The target is a pyridoxamine 5'-phosphate oxidase family protein from Actinoalloteichus: METDIPADDAADLVSWEEGGGPPSRTEPLFGPSDASPFDAQAPLTPWSEAERRLAAASTVWLVTTRPDGRPHAVPVFAVWVDGALFVTLRPGSRKGRNLAVNPQVSVIVSSDELELVLEGRAERVREVRGLRRVGDALAGRFGWRLAVADDGVVTDPDLPGEPEYGIYGVVPRVSFGFAEVSATRWSW

The starting design is a 65-residue minibinder: MSKEERKAAKEMELLTKKSLMNAPKEEAKEVKKFVEKKIKKNKYLSEEIKEELLKMAELIEKVDF

Predicted starting complex, target first:
Amino acid sequence: METDIPADDAADLVSWEEGGGPPSRTEPLFGPSDASPFDAQAPLTPWSEAERRLAAASTVWLVTTRPDGRPHAVPVFAVWVDGALFVTLRPGSRKGRNLAVNPQVSVIVSSDELELVLEGRAERVREVRGLRRVGDALAGRFGWRLAVADDGVVTDPDLPGEPEYGIYGVVPRVSFGFAEVSATRWSW
Amino acid sequence: MSKEERKAAKEMELLTKKSLMNAPKEEAKEVKKFVEKKIKKNKYLSEEIKEELLKMAELIEKVDF
């Protein structure tokens, strides 16, 4: 007998639109009257170019805040999935402990032609379908095969003790792009 | 570099980097020892690549990631 079963409102990666979707504004970082090394008349960097650089990055710099306010900045593996950036880390690491208290982050991606800074929050992915989608991306990109249990626990079976990992989505609020001739601000 | 060495280098680099970037302080000594053993026992890596990876592995205990 087929019955009407209420759909579970399980989030997946496509539901990050309010946090991980395209910016609502793109504008010059410096005004025409500012003393600046950037050309106020140069074309702004489109968000699609920033997306390309985020998708190409293997590691990014993740900046978190210690309980005493001192910043902590380290590289982390990152993947771009469904229009959002995801990073992996151990909950017991310095950055994991920092995020448990303060989810505010900066993410820095450097390249020869564009320096990117994302400012916002790191939100831990809890939904199994999302965890598996990001896990598949890590495996495809890096050969890093994390185990995702049906209850959402993520472990690395290739390491002693099969340690737990967290997967975090980066939710930007404001971001900056510094190109050779232009400086761009994106807002959400 | 042979196909086998290239693959082994990528695998050991991933193992070393994920361990370095993610080991909590309390686990660092055990993780470092495990990573060093895997590098040293690898039959396909040149001694030059092993030395580079072992230098990176030394940092596992030294940095609070």
């Amino acid at each position: 007998m087929e019955t009407d079963i209420p759909a579970d409102d399980a989030a997946d990666l496509v539901s990050w639109e309010e946090g991980g979707g395209p910016p609502s504004r793109t504008e010059p970082l410096f005004g025409p009257s500012d003393a600046s090394p950037f050309d106020a008349q140069a074309p702004l960097t489109p968000w699609s170019e920033a997306e390309r650089r985020l998708a190409a990055a293997s590691t990014v710099w993740l900046v978190t805040t210690r309980p005493d306010g001192r910043p902590h900045a380290v590289p982390v593996f990152a993947v771009w999935v469904d229009g959002a950036l995801f990073v992996t880390l151990r909950p017991g690491s310095r950055k994991g402990r920092n995020l448990a208290v303060n989810p505010q982050v900066s993410v820095i991606v450097s390249s020869d032609e564009l320096e990117l800074v994302l400012e916002g929050r790191a939100e831990r992915v809890r939904e199994v379908r999302g965890l598996r989608r990001v896990g598949d991306a890590l495996a495809g990109r890096f050969g890093w095969r994390l185990a995702v249990a049906d209850d959402g626990v993520v472990t690395d079976p290739d390491l002693p003790g099969e340690p737990e990992y967290g997967i975090y989505g980066v939710v930007p609020r404001v971001s900056f792009g510094f190109a050779e001739v232009s400086a761009t601000r994106w807002s959400w | 570099m042979s196909k086998e060495e290239r693959k082994a280098a990528k695998e050991m680099e991933l193992l070393t980097k994920k361990s370095l970037m993610n080991a909590p302080k309390e686990e660092a000594k055990e993780v470092k020892k495990f990573v060093e053993k895997k590098i040293k026992k690898n039959k396909y890596l040149s001694e030059e690549i092993k030395e580079e990876l072992l230098k990176m592995a030394e940092l596992i205990e030294k940095v609070d990631f």

The target's site combines nonpolar and aromatic residues, including Val74, Pro75, Phe77, Phe142, Trp144 and Pro160, with basic Arg90, Arg94 and Lys95 and acidic Asp156 and Asp158. All structures and binding outcomes here are computed, not measured. Replacements are always in the binder, and the starting design serves as the first lead.

Lys32, in the binder's second helix, has no steady contact with the target. Does Lys32Arg make binding tighter or looser? Neither: the design is predicted to bind about as well, and the replacement is not kept. Arginine makes no steady contact either, although binder Phe34 now touches target Leu159. Exchanging positive side chains away from the interface probably changes little.

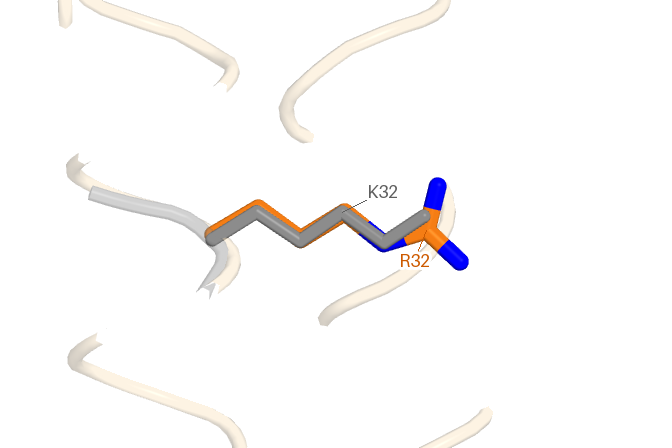
Lys32Arg, with the old side chain gray and the new one orange; target residues, blue in these close-ups, are too distant to appear. Only one of the repeated predictions is pictured each time, with dashes for its possible hydrogen bonds; the text goes by what most predictions agree on, which may be fewer bonds.

Binder Pro24, in a loop, rests against target Arg90 and Gly92. The terminal Phe65 touches target Val74 and hydrogen-bonds through its backbone to Lys95. Do Pro24Tyr and Phe65Ser together affect binding? They seem to: predicted binding weakens. No reliable bound arrangement emerges. Losing proline's rigidity or phenylalanine's nonpolar surface could be responsible, and this pair cannot separate the two.

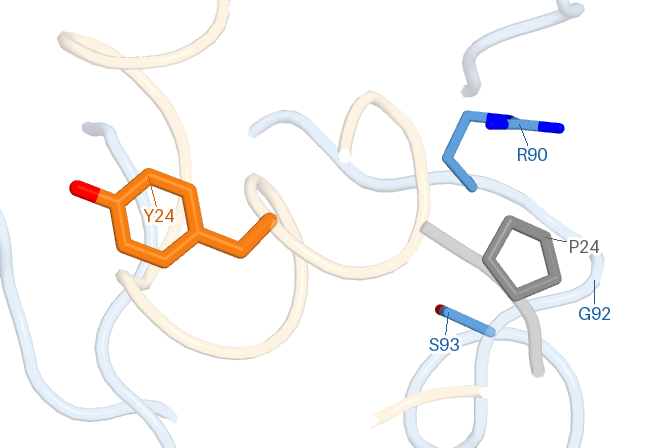
Pro24Tyr, overlaid on the earlier design's pose, with target Arg90, Gly92 and Ser93.

In the binder's first helix, Leu14 nestles against target Phe77, Phe142 and Trp144, while Met21 contacts Pro75 and Phe77 and makes a backbone hydrogen bond to Lys95. Do Leu14Tyr and Met21Asn leave binding unchanged? No, predicted binding goes down, and the binder's placement becomes uncertain. Tyrosine may be too bulky for the aromatic patch, or asparagine too short and polar to stand in for methionine.

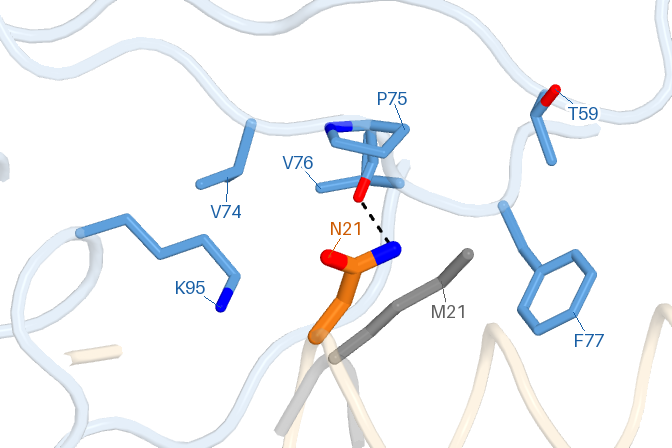
Met21Asn with target Thr59, Val74, Pro75, Val76, Phe77 and Lys95.

Phe34, in the binder's second helix, lies against target Pro160, and Phe65 sits by target Val74 and Lys95. With Phe34Met and Phe65Leu, is binding tighter or looser than in the current lead? Looser, by prediction, with no dependable pose. Both new side chains are still hydrophobic, which suggests that a ring's size or shape matters in at least one of these places.

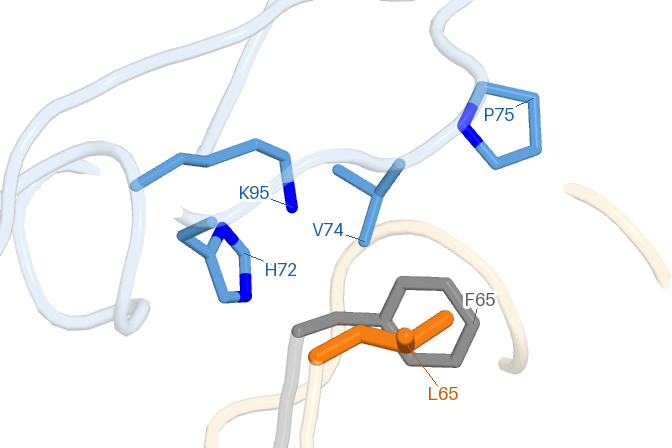
Phe65Leu with target His72, Val74, Pro75 and Lys95.

Lys18, in the binder's first helix, runs along target Trp144 and Leu159 and forms a salt bridge with Asp156. Does Lys18Arg affect binding? It appears to: computed binding weakens. The model cannot place this design with confidence. Since the charge is preserved, the likely difficulty is that arginine's broad, flat tip fits less well than lysine's compact amine.

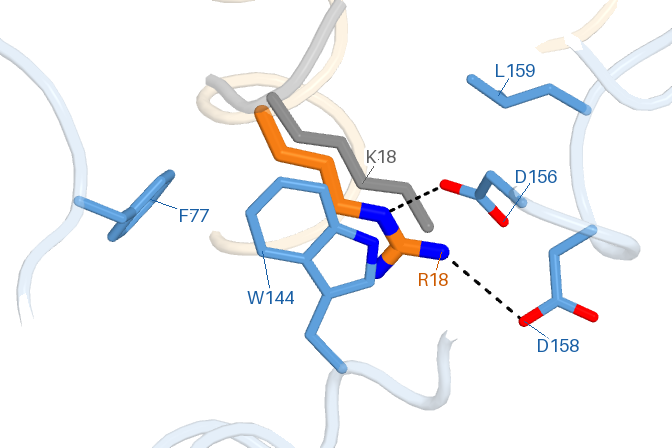
Lys18Arg with target Phe77, Trp144, Asp156, Asp158 and Leu159.

Leu59, in the binder's third helix, has no lasting target contact. Asp64, in the tail, forms a salt bridge with target Arg94 and a backbone hydrogen bond to His72. Do Leu59Glu and Asp64Ser leave binding unchanged? No, predicted binding goes up, and this design becomes the current lead.

Neither new residue holds a steady contact. Elsewhere, binder Lys18 gains a backbone hydrogen bond to target Tyr165, binder Ser19 takes over from Lys18 against target Leu159, and binder Asn22 reaches target Leu89. Binder Glu30 leaves target Pro160, and Phe65 loses its bond to the target's Lys95 backbone. These shifts do not clearly explain the gain.

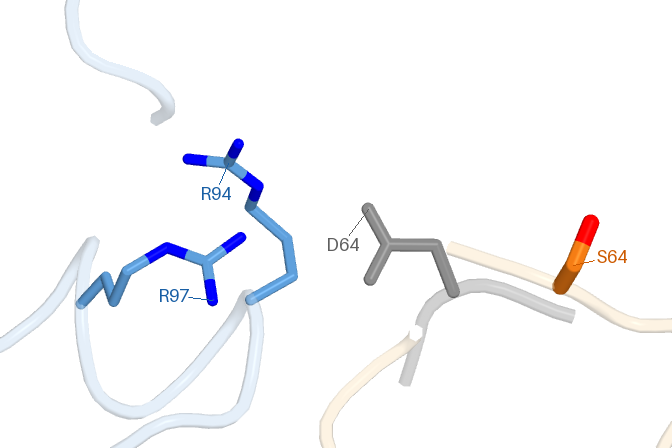
Asp64Ser with target Arg94 and Arg97.

Binder Met21 now touches target Pro75 and Val76, and Glu27, in the second helix, forms a salt bridge with target Arg90. Do Met21Tyr and Glu27Arg make binding tighter or looser? The prediction is looser. Tyr21 contacts target Pro75 and Phe77 and keeps the backbone bond to Lys95, while Arg27 hydrogen-bonds to the backbone of target Pro160. The salt bridge is gone, and binder Ser19 and Pro24 lose contacts. Putting a positive charge near Arg90 is a plausible cost, though the tyrosine may contribute.

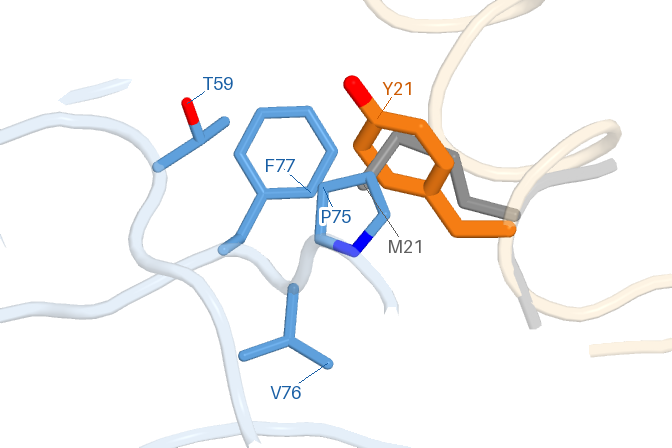
Met21Tyr with target Thr59, Pro75, Val76 and Phe77.

The current lead still pairs its Glu27 with target Arg90. Does Glu27Gln alone affect binding? It seems to: predicted binding weakens greatly, and no trustworthy pose is found. Glutamine has nearly the shape of glutamate but lacks its charge, so the attraction to Arg90 appears to be what counts.

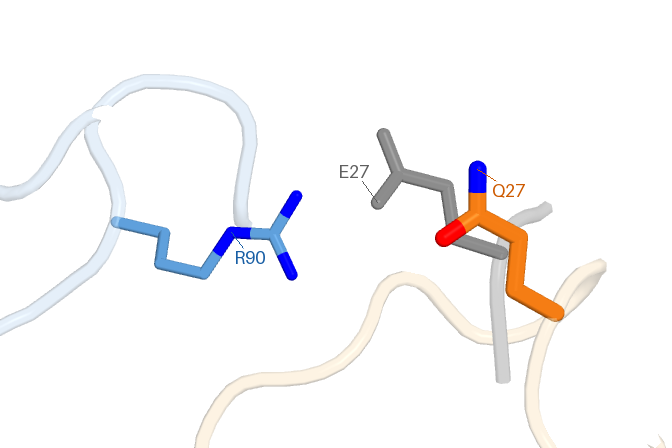
Glu27Gln with target Arg90.

Ser64, in the binder's tail, makes no steady contact with the target. Does Ser64Asp leave binding unchanged? No, predicted binding rises by a large margin, giving a new lead. Asp64 lies against target Arg94 and restores the backbone bond to His72. Binder Phe65 regains its bond to the target's Lys95 backbone and touches Pro75, and binder Asn22 hydrogen-bonds to Lys95, though Met21 and Pro24 each give up a little contact.

An acid probably suits this basic area, even without a modelled salt bridge. The lead now differs from the start only by Leu59Glu, so that replacement appears to account for the earlier gain.

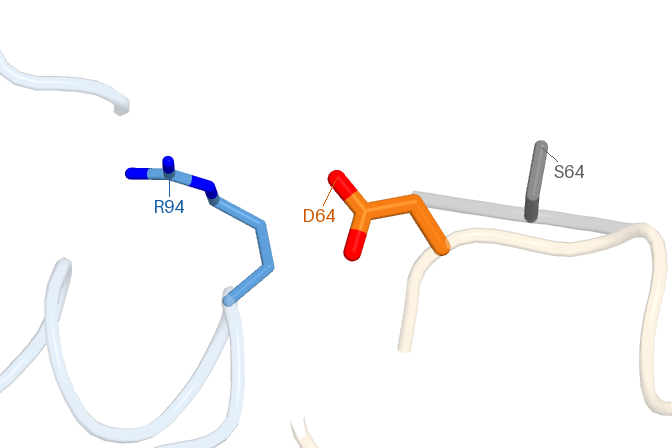
Ser64Asp with target Arg94.

Binder Lys18 now lies on target Trp144, forms salt bridges with Asp156 and Asp158, and bonds through its backbone to Tyr165. Binder Glu27 still pairs with target Arg90. Do Lys18Gly and Glu27Met tighten or loosen binding? They are predicted to loosen it greatly, leaving the pose unresolved. Both replacements remove a charge matched to the target, and glycine may also destabilize the helix.

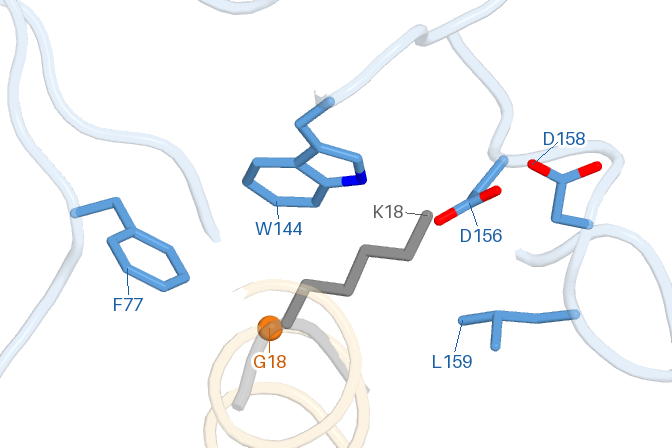
Lys18Gly with target Phe77, Trp144, Asp156, Asp158 and Leu159.

The lead's Lys18 spans target Trp144 and the nearby aspartates, and its Phe34 covers target Pro160. Do Lys18Leu and Phe34Trp affect binding? Evidently: computed binding is much weaker. Leu18 touches target Phe77 and Trp144, and Trp34 touches Leu159 and Pro160, but the salt bridges at position 18 vanish and binder Leu14 and Asn22 lose contacts. Added nonpolar contact seems a poor exchange for lysine's charge pairing, although tryptophan's bulk could also hurt.

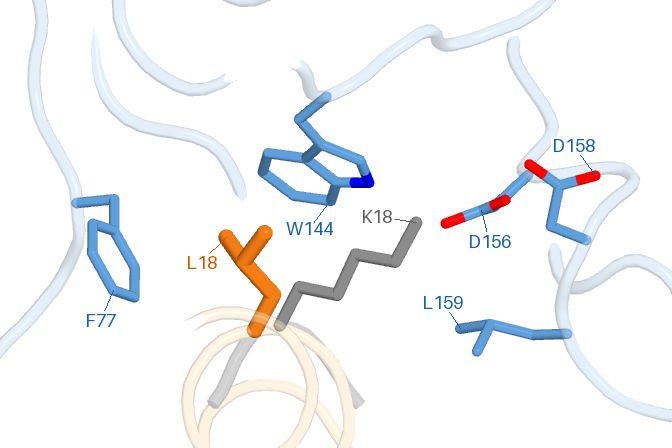
Lys18Leu with target Phe77, Trp144, Asp156, Asp158 and Leu159.

Asn22, in the binder's first helix, fits against target Leu89, Arg90 and Tyr165 and hydrogen-bonds to Lys95. Binder Phe65 covers target Val74 and Pro75. Do Asn22Val and Phe65Leu leave binding unchanged? No, predicted binding falls sharply, and no convincing complex forms. Valine's side chain cannot hydrogen-bond and is awkward in a helix, while leucine offers less surface than phenylalanine. Either could matter.

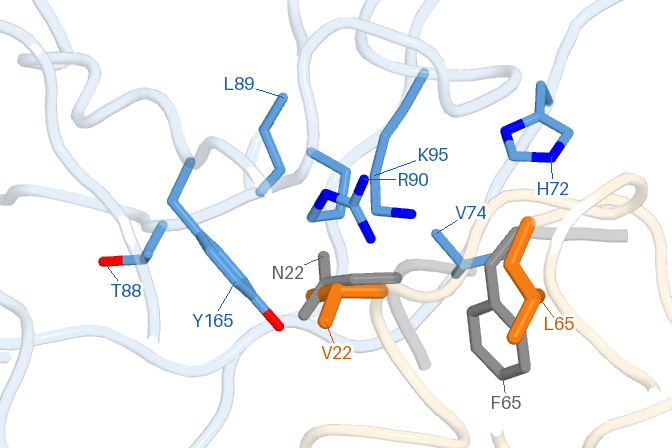
Asn22Val and Phe65Leu with target His72, Val74, Thr88, Leu89, Arg90, Lys95 and Tyr165.

Binder Pro24 still sits against target Arg90 and Gly92. With Pro24Tyr alone, is binding tighter or looser? Much looser, in the prediction, and the pose is unreliable. Proline probably shapes the turn between the binder's first two helices and fits close to the target's loop, where tyrosine would add both bulk and backbone freedom.

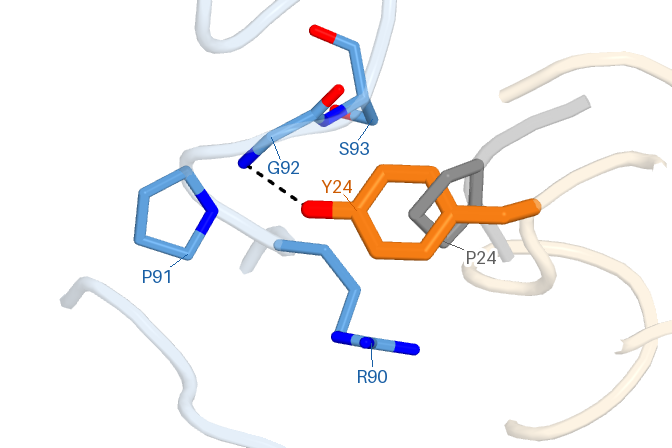
Pro24Tyr with target Arg90, Pro91, Gly92 and Ser93.

Neither Lys32 nor Ile60, in the binder's second and third helices, steadily touches the target. Do Lys32Arg and Ile60Leu affect binding? They seem to: predicted binding improves, and both are carried into a new lead. The new residues also stay off the target, so contacts do not explain the result. Lys32Arg made little difference alone, hinting at a role for leucine, which favors helices more than isoleucine does, but that comparison used an earlier lead.

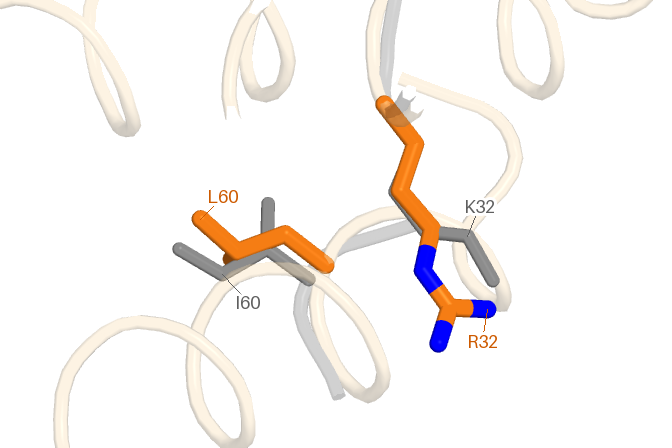
Lys32Arg and Ile60Leu, with no target residue near enough to be drawn.

Binder Lys18 retains its salt bridges to target Asp156 and Asp158, and Phe65 rests on target Val74 and Pro75. Do Lys18Gly and Phe65Met leave binding unchanged? No, modelled binding drops steeply. Gly18 only grazes target Phe77 and Tyr165. Met65 keeps the contact with target Val74 and the backbone bonds to Lys95 but misses Pro75, and binder Asn22 loses its hydrogen bond to Lys95. The missing lysine is a likely cause, though methionine may share the cost.

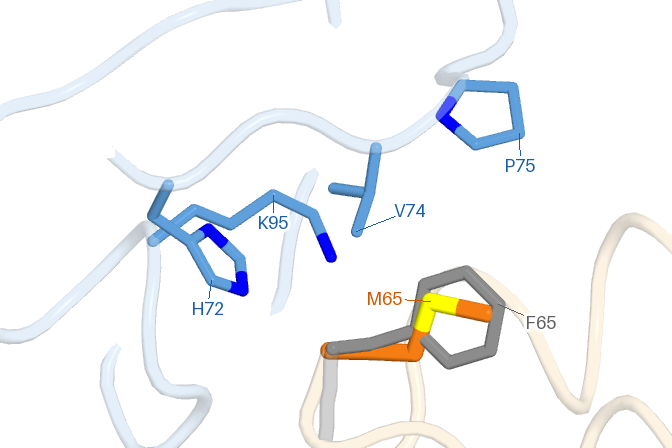
Phe65Met with target His72, Val74, Pro75 and Lys95.

Binder Leu14 is tucked against target Phe77, Phe142, Gly143 and Trp144. Does Leu14Lys make binding tighter or looser? Far looser, according to the prediction. Lys14 merely brushes target Arg141 and Phe142, and binder Lys18 loses its backbone bond to target Tyr165. A charged side chain is probably costly to bury in this aromatic patch, especially near another positive charge.

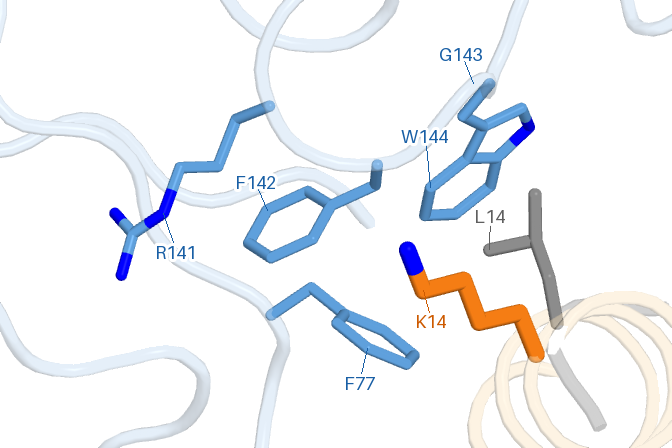
Leu14Lys with target Phe77, Arg141, Phe142, Gly143 and Trp144.

The best design overall carries Lys32Arg, Leu59Glu and Ile60Leu. It has a confidently modelled interface and is predicted to bind far better than the starting design: MSKEERKAAKEMELLTKKSLMNAPKEEAKEVRKFVEKKIKKNKYLSEEIKEELLKMAEELEKVDF

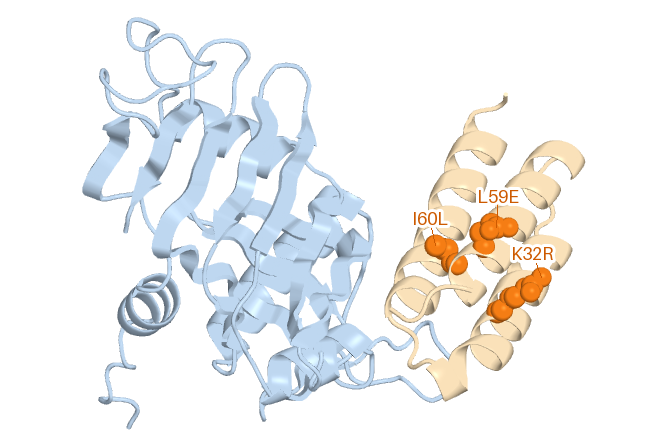
The final complex, with the target pale blue, the binder pale orange and the side chains that differ from the start as orange spheres.

For this target, the predictions favor a moderately sized nonpolar side chain, leucine, at binder position 14 against the aromatic patch, and lysine specifically at 18, beside target Trp144, Asp156 and Asp158. They favor a compact proline at 24 and acids at 27 and 64, facing target Arg90 and Arg94. Each of these has the support of a single replacement.

The evidence is less direct, coming from paired replacements, for keeping binder Met21 on target Pro75, polar Asn22 near target Lys95, and the rings of Phe34 and Phe65 on target Pro160 and Val74. The predictions argue against removing matched charges, putting a charge into the aromatic patch, adding bulk at the turn, or assuming that a similar side chain will do. All the retained replacements lie outside the interface, so the favored approach is to preserve these contacts and refine the helices that support them.